# Minibinder mutants against Helicobacter pylori beta-lactamase

Our target was beta-lactamase from Helicobacter pylori.

Target sequence: MAEPNPEELFNLGVKSSEAKDYIQAKKYFEKACGLNNGGGCFSLGILYTNKDFGEKNYKKALALMTKGCELNYALGCGFLGNLYTNDGPMVKKI

Starting minibinder sequence: MSGREELEEIRREAHREFLALMEKNNLPEEDQKTVLAALQIFHESAIKEDPEKMVDEFREQVKILRGAIRDVVRAHRREMRRRRRSGLQ

A model of the two together, with the target as the first chain:
Amino acid sequence: MAEPNPEELFNLGVKSSEAKDYIQAKKYFEKACGLNNGGGCFSLGILYTNKDFGEKNYKKALALMTKGCELNYALGCGFLGNLYTNDGPMVKKI
Amino acid sequence: MSGREELEEIRREAHREFLALMEKNNLPEEDQKTVLAALQIFHESAIKEDPEKMVDEFREQVKILRGAIRDVVRAHRREMRRRRRSGLQ
């Protein structure tokens, strides 16, 4: 059976998060990121900023957003830069 | 206003604002979907964790997303100017 393309996997992740199925959303974003979809990498990074993952999850979030930026996903680059230029609660956890 | 109600108000306003910004600036549909997914994930995470305690963090997340959108718009405009000057398409 043919695999969904990276964009389709990302959209399935978005759909899963709309349905509040974050376990499934994470799986789809992982697949999309593994196929070099920058939006998938960024979105997976967003999931890792959840407090349930703690400090080492923030390190994983940073790595995934960096990968998104390296894949020329401009939003990933923008979020990363703005994360470091803000001095709110989220920055302090890194 | 309860923390849950405040989170929902922030989410609604951010959703409207971000759509307007992204559509006005012709950002790719993929970028728009990614921003809206991030906003929803942040919102749901705040509700699951503790709506009363998470209001300030969610505001920060929205602020960071807003900055990211603005940076994407700025980068997009710079790239379009660079391509016009160099003739690259």
């Amino acid at each position: 059976m043919a695999e969904p393309n990276p964009e389709e996997l990302f959209n399935l992740g978005v759909k899963s998060s709309e349905a509040k199925d974050y376990i499934q959303a994470k799986k789809y974003f992982e697949k999309a990121c593994g196929l070099n979809n920058g939006g998938g990498c960024f979105s997976l990074g967003i999931l890792y900023t959840n407090k349930d993952f703690g400090e080492k999850n923030y390190k994983k979030a940073l790595a995934l957003m960096t990968k998104g930026c390296e894949l020329n996903y401009a939003l990933g680059c923008g979020f990363l830069g703005n994360l470091y230029t803000n001095d709110g609660p989220m920055v302090k956890k890194i | 206003m309860s923390g849950r109600e405040e989170l929902e108000e922030i989410r609604r306003e951010a959703h409207r604002e971000f759509l307007a910004l992204m559509e006005k600036n012709n950002l790719p549909e993929e970028d728009q979907k990614t921003v809206l997914a991030a906003l929803q994930i942040f919102h749901e995470s705040a509700i699951k964790e503790d709506p009363e305690k998470m209001v300030d963090e969610f505001r920060e997340q929205v602020k960071i997303l807003r900055g990211a959108i603005r940076d994407v718009v700025r980068a997009h405009r710079r790239e379009m100017r660079r391509r016009r000057r160099s003739g690259l398409q």

Every structure and binding effect here was computed, and none was measured.

## 1. p.Glu44Asp

We began on the binder's second helix with p.Glu44Asp, which ranked better than the starting sequence. The glutamate had formed a salt bridge with target Lys20 and rested against target Tyr22. Aspartate, one methylene shorter, kept both interactions and added a hydrogen bond to Tyr22. Its shorter reach probably positioned the carboxylate better, although binder Glu60 lost a hydrogen bond to the backbone of target Val91. This mutant became the parent sequence.

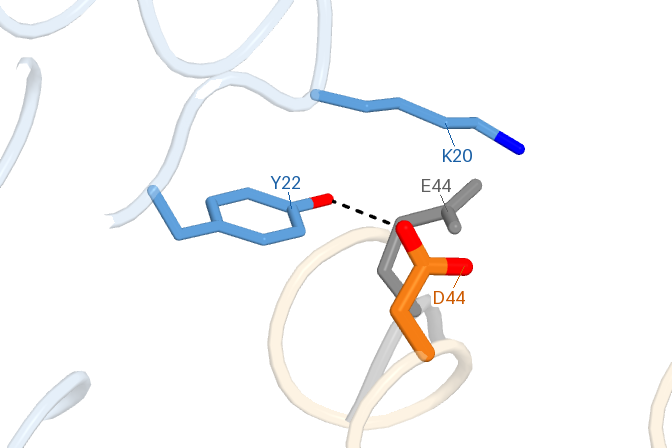
The p.Glu44Asp site, with the old side chain in gray, the new one in orange, and target Lys20 and Tyr22 in blue. Throughout, dashed lines are the polar contacts of just the one model drawn; the text counts only contacts that most of the models share.

## 2. p.Asp44Pro

At the same position, p.Asp44Pro gave weaker predicted binding than the parent sequence. Proline only grazed target Asn50, and the aspartate's bonds to target Lys20 and Tyr22 disappeared. Losing the carboxylate was a likely cause, and proline, which lacks a backbone amide hydrogen, may also have disturbed the helix, along which other contacts shifted. Asp44 stayed.

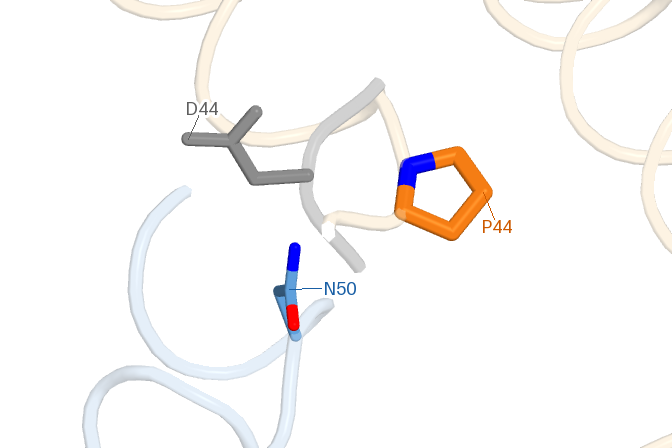
The p.Asp44Pro site with target Asn50, the old binder superimposed on the new pose.

## 3. p.Met54Tyr

Over on the third helix, p.Met54Tyr was predicted to be harmless. Methionine had only brushed target Lys56, and tyrosine made similarly faint contact with target Lys51 and Lys93. With neither side chain much engaged, there was apparently little to gain or lose, and the parent sequence stood.

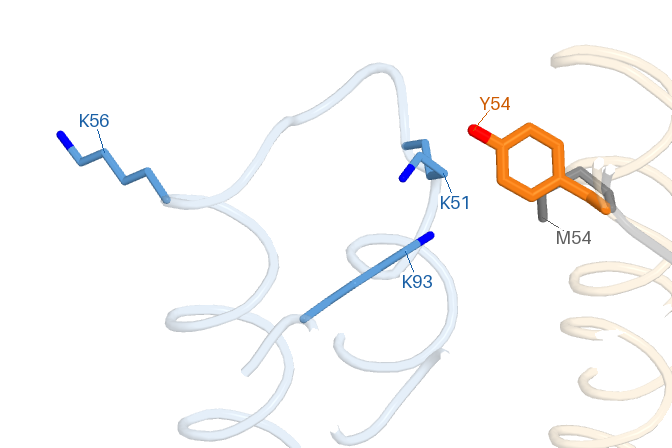
The p.Met54Tyr site with target Lys51, Lys56 and Lys93.

## 4. p.Ala68Leu

The p.Ala68Leu mutant ranked worse and was set aside. Alanine had sat against Gly78 and Phe79 in a target helix. Leucine kept those neighbors and also reached target Phe42 and Leu75, but binder Asp31 lost its hydrogen bond to target Tyr73, and binder Ile64 lost touch with target Asn86. Why did the extra reach not pay? Glycine lets another helix approach closely, so the larger side chain may have nudged the surfaces out of register.

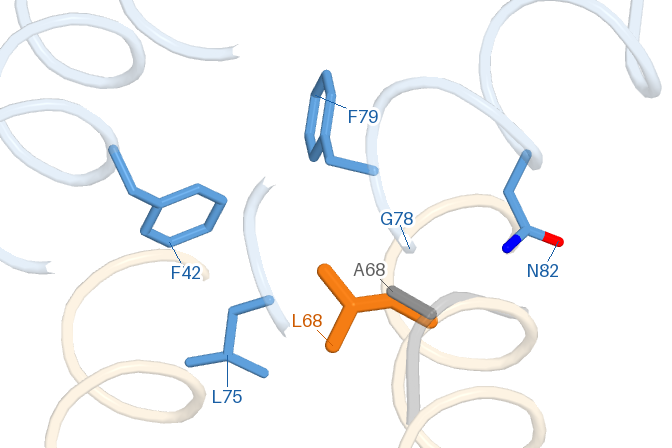
The p.Ala68Leu site with target Phe42, Leu75, Gly78 and Phe79.

## 5. p.Glu49Lys

A charge reversal, p.Glu49Lys, left the binder less likely to bind, by the model. Glutamate had lain against target Lys51 and formed a salt bridge with target Lys56. The new lysine lost that bridge and scarcely reached Lys51. A positive charge presumably suited this lysine-bearing loop poorly, and the parent sequence kept its glutamate.

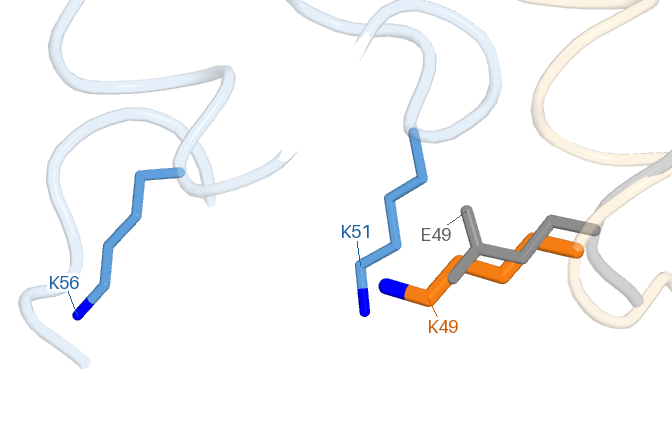
The p.Glu49Lys site with target Lys51 and Lys56.

## 6. p.Ser45Asn

With p.Ser45Asn, predicted binding was essentially unchanged. Serine had hydrogen-bonded to target Asn50. Asparagine still leaned on that residue, but bonded instead to the backbone of target Thr49 and Lys51. It looked like an even trade between polar arrangements, and the mutation was not carried forward.

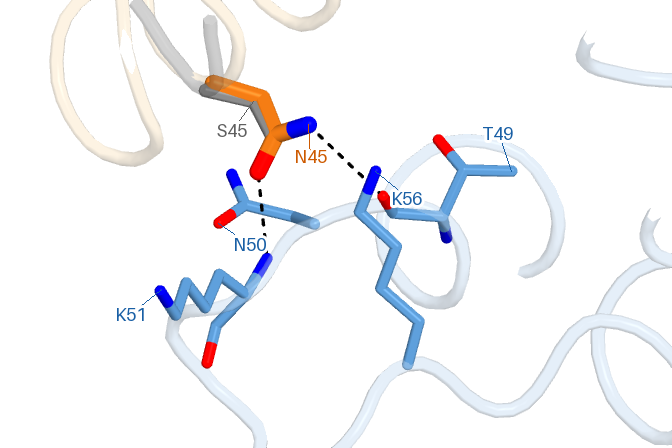
The p.Ser45Asn site with target Thr49, Asn50 and Lys51.

## 7. p.Glu30Asp

The p.Glu30Asp mutant ranked about level with the parent sequence. Shortening the side chain removed its packing against target Phe10 but still left a negative charge near target Glu7. Elsewhere, binder Lys63 gained a hydrogen bond to target Asn86. These changes may have been minor or may have offset each other. The binder kept Glu30.

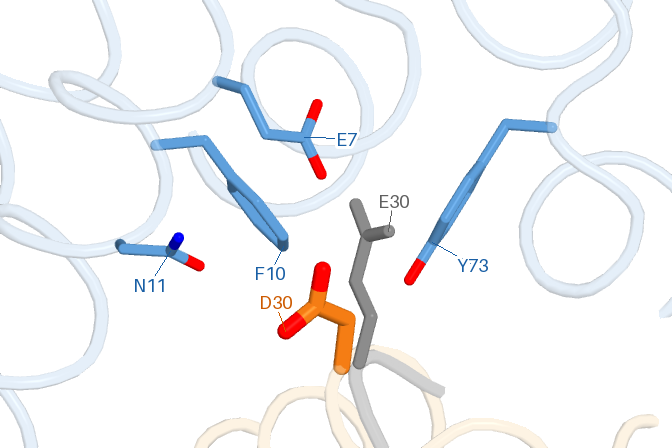
The p.Glu30Asp site with target Glu7 and Phe10.

## 8. p.Asp31Ile

One residue along, p.Asp31Ile was predicted to be helpful. Aspartate had offered target Tyr73 a hydrogen bond, whereas isoleucine laid a hydrophobic surface against it. Binder Glu30 also no longer sat close to the like charge of target Glu7. Either nonpolar packing or reduced repulsion could have contributed. The mutation joined p.Glu44Asp in the parent sequence.

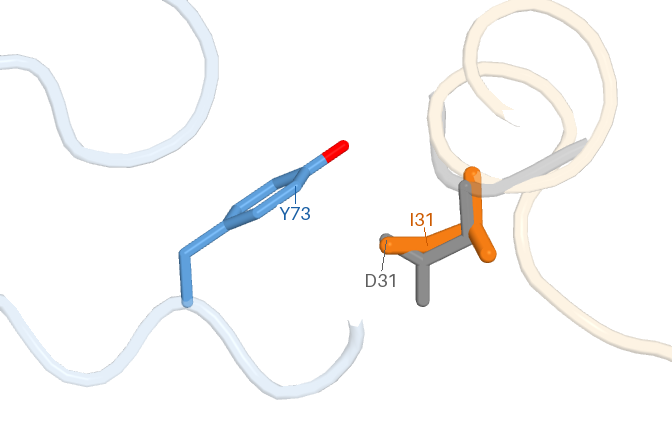
The p.Asp31Ile site with target Tyr73.

## 9. p.Val35Phe

The p.Val35Phe mutant was expected to be a far weaker binder. Valine had nestled against target Leu75, but with phenylalanine the binder could not be placed reliably on the target, leaving no new contacts to inspect. Both residues are hydrophobic, so the plausible inference was that the ring was too large for the space. Valine remained.

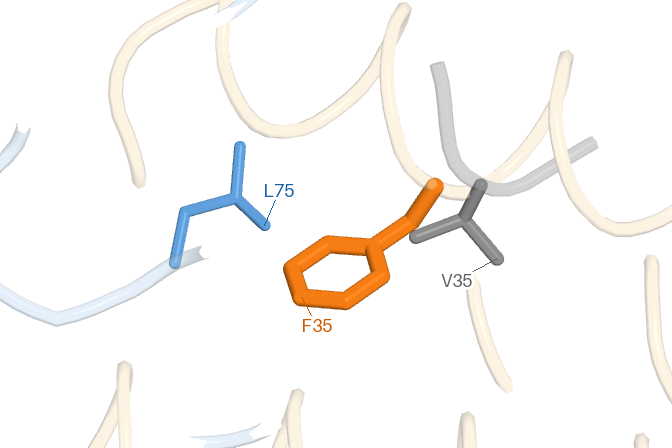
The p.Val35Phe site with target Leu75.

## 10. p.Thr34Gly

Removing a side chain, with p.Thr34Gly, made predicted binding stronger. Threonine had packed against target Phe10, Phe42, Tyr73 and Leu75 and hydrogen-bonded to Tyr73, while glycine hardly met any of them. Those losses did not explain the gain, but the neighbors offered a clue. Binder Ile31 now reached target Ala74 and Leu75, and the backbone of binder Glu30 bonded to target Tyr73.

Perhaps glycine let this end of the helix settle closer, outweighing other losses such as the hydrogen bond between binder Glu57 and target Tyr58. This mutant became the parent sequence.

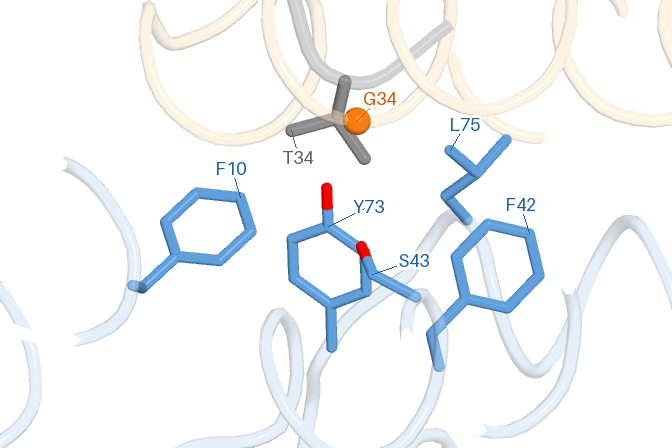
The p.Thr34Gly site with target Phe10, Phe42, Tyr73 and Leu75.

## 11. p.Ile31Lys

Back at binder position 31, p.Ile31Lys ranked far worse. Isoleucine had covered target Tyr73, Ala74 and Leu75, whereas lysine found no lasting contact. Binder Glu30 also let go of Tyr73, and binder Lys33 of target Phe10; gains farther along the helix evidently did not compensate. Together with the earlier aspartate, this suggested that the patch preferred a hydrophobic side chain to either charge. Ile31 was retained.

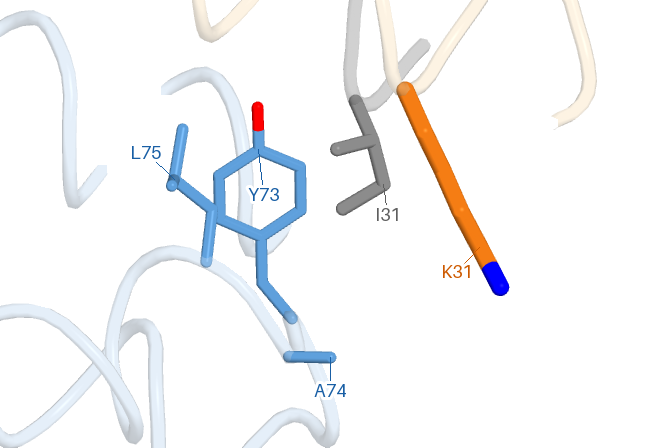
The p.Ile31Lys site with target Tyr73, Ala74 and Leu75.

## 12. p.Ile64Phe

The mutation p.Ile64Phe was predicted to be harmful and was not kept. Isoleucine had fitted against target Phe79, Asn82 and Leu83. Phenylalanine held the first two but exchanged Leu83 for target Pro89. Binder Val72 picked up target Leu75, while binder Ile31 lost it and binder Gln40 lost its hydrogen bond to target Tyr22. Accommodating the ring seemed to unsettle the binder's other contact helix.

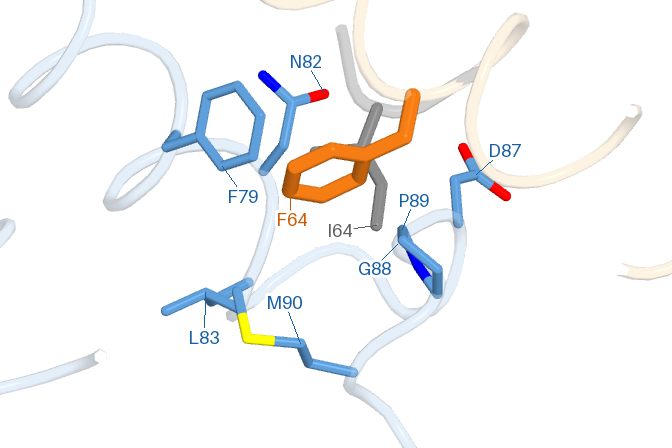
The p.Ile64Phe site with target Phe79, Asn82, Leu83 and Pro89.

## 13. p.Gln40Asp

By the model, p.Gln40Asp was about as likely to bind as the parent sequence. Glutamine had hydrogen-bonded to target Tyr22 and the backbone of target Ser17, while the shorter aspartate merely skimmed Tyr22. Binder Ile41 and Ser45 also lost contact with target Phe53. The contacts did not explain this tolerance, though hydrogen bonds can be worth little where water competes for them. The binder kept Gln40.

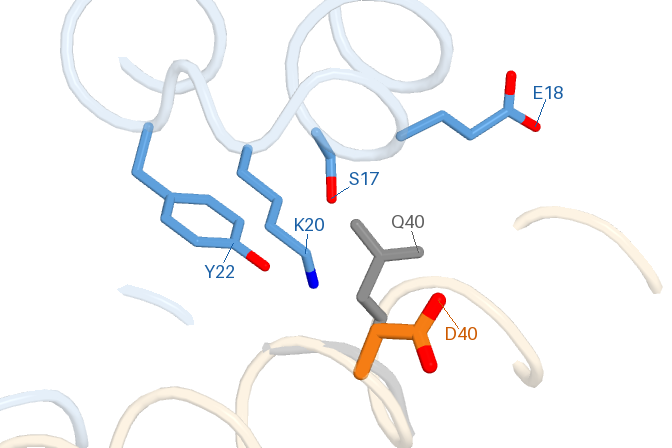
The p.Gln40Asp site with target Ser17 and Tyr22.

## 14. p.Glu30Tyr

Introducing p.Glu30Tyr made no appreciable difference to the ranking. Like glutamate, tyrosine rested on target Tyr73 and bonded to it through the binder's backbone, an interaction that needs no particular side chain. That may explain the tolerance, although binder Ile31 slipped away from target Ala74 and Leu75. The parent sequence was unchanged.

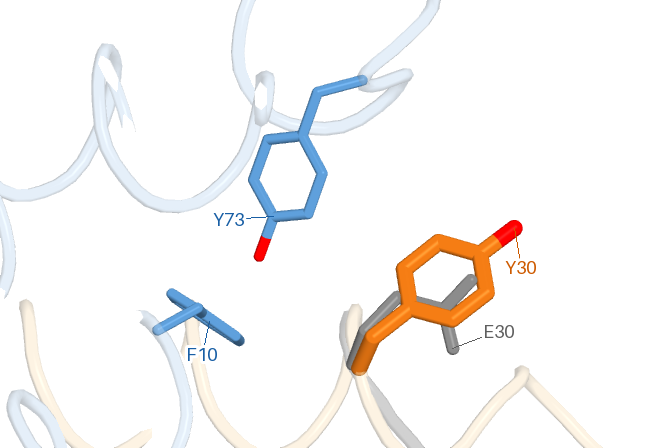
The p.Glu30Tyr site with target Phe10 and Tyr73.

## 15. p.Ala38Arg

Predicted binding was far weaker with p.Ala38Arg. Alanine had been tucked against target Ile46, and the arginine mutant yielded no trustworthy arrangement of the complex. Most likely, a long, charged side chain could not be accommodated in this close, nonpolar spot. Alanine stayed.

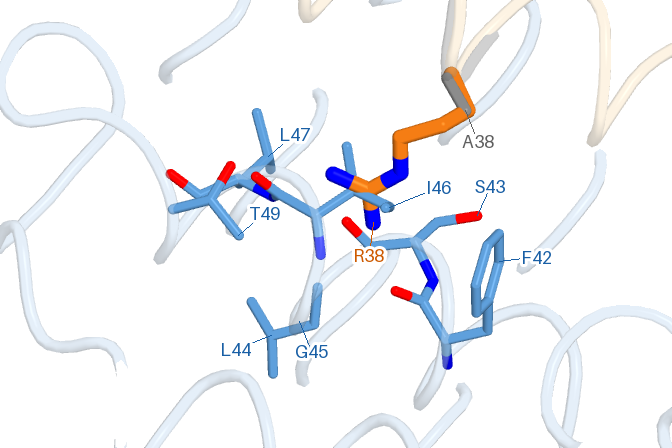
The p.Ala38Arg mutant overlaid on the earlier design's pose, with target Phe42, Ile46 and Leu47.

## 16. p.Lys63Asp

The charge reversal p.Lys63Asp was predicted to be harmless, and it was not adopted. Lysine had made only glancing contact with target Asn86, and aspartate had no stable partner. Binder Glu57, Glu60 and Gln61 gained packing against target Met90, while binder Ile41 lost target Phe53. Unlike binder Glu49, this residue had no salt bridge to the target to lose, which may be why its charge mattered little.

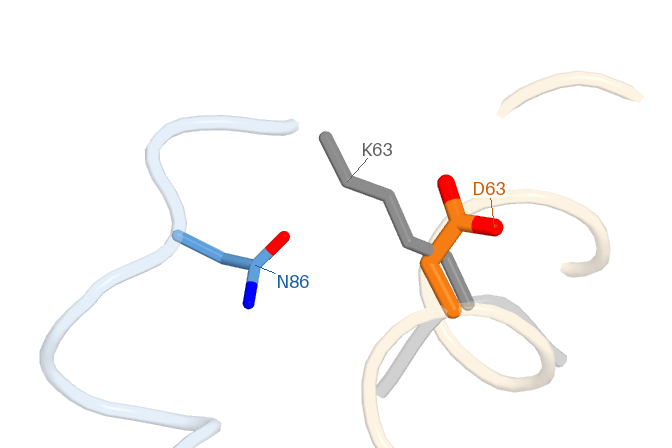
The p.Lys63Asp site with target Asn86.

## The final design and what the predictions favored

The best design overall carried p.Asp31Ile/p.Thr34Gly/p.Glu44Asp. It ranked far better than the starting sequence, and its interface was predicted with confidence.

Final sequence: MSGREELEEIRREAHREFLALMEKNNLPEEIQKGVLAALQIFHDSAIKEDPEKMVDEFREQVKILRGAIRDVVRAHRREMRRRRRSGLQ

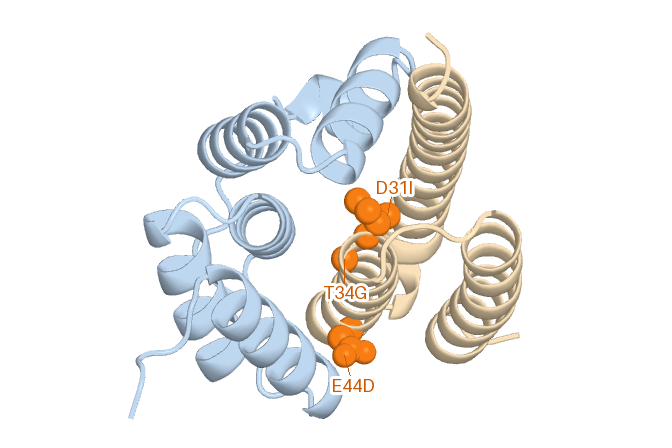
The whole final complex, with the target in pale blue, the binder in pale orange, and side chains that differ from the start as orange spheres.

So what did this target want? The predictions favored a closely fitted hydrophobic face built from two binder helices. On the second helix, Ile31 and Val35 met the area around target Leu75, while binder Ala38, Ile41 and Phe42 gathered around target Ile46. On the third, binder Ile64, Leu65 and Ala68 covered target Phe79. Where alternatives were tried, the preference was for branched aliphatic residues at binder positions 31, 35 and 64, glycine at 34, and alanine at 38 and 68.

Beside that face, the predictions favored acidic side chains opposite the target's lysines: a short aspartate at binder position 44 for target Lys20 and Tyr22, and glutamate at binder position 49 for target Lys56. Binder positions 30, 40, 45, 54 and 63 tolerated the substitutions tried. The things to avoid in the binder, by the model, were aromatic rings at 35 and 64, bulky side chains at 38 and 68, either charge at 31, proline at 44, and a positive charge at 49.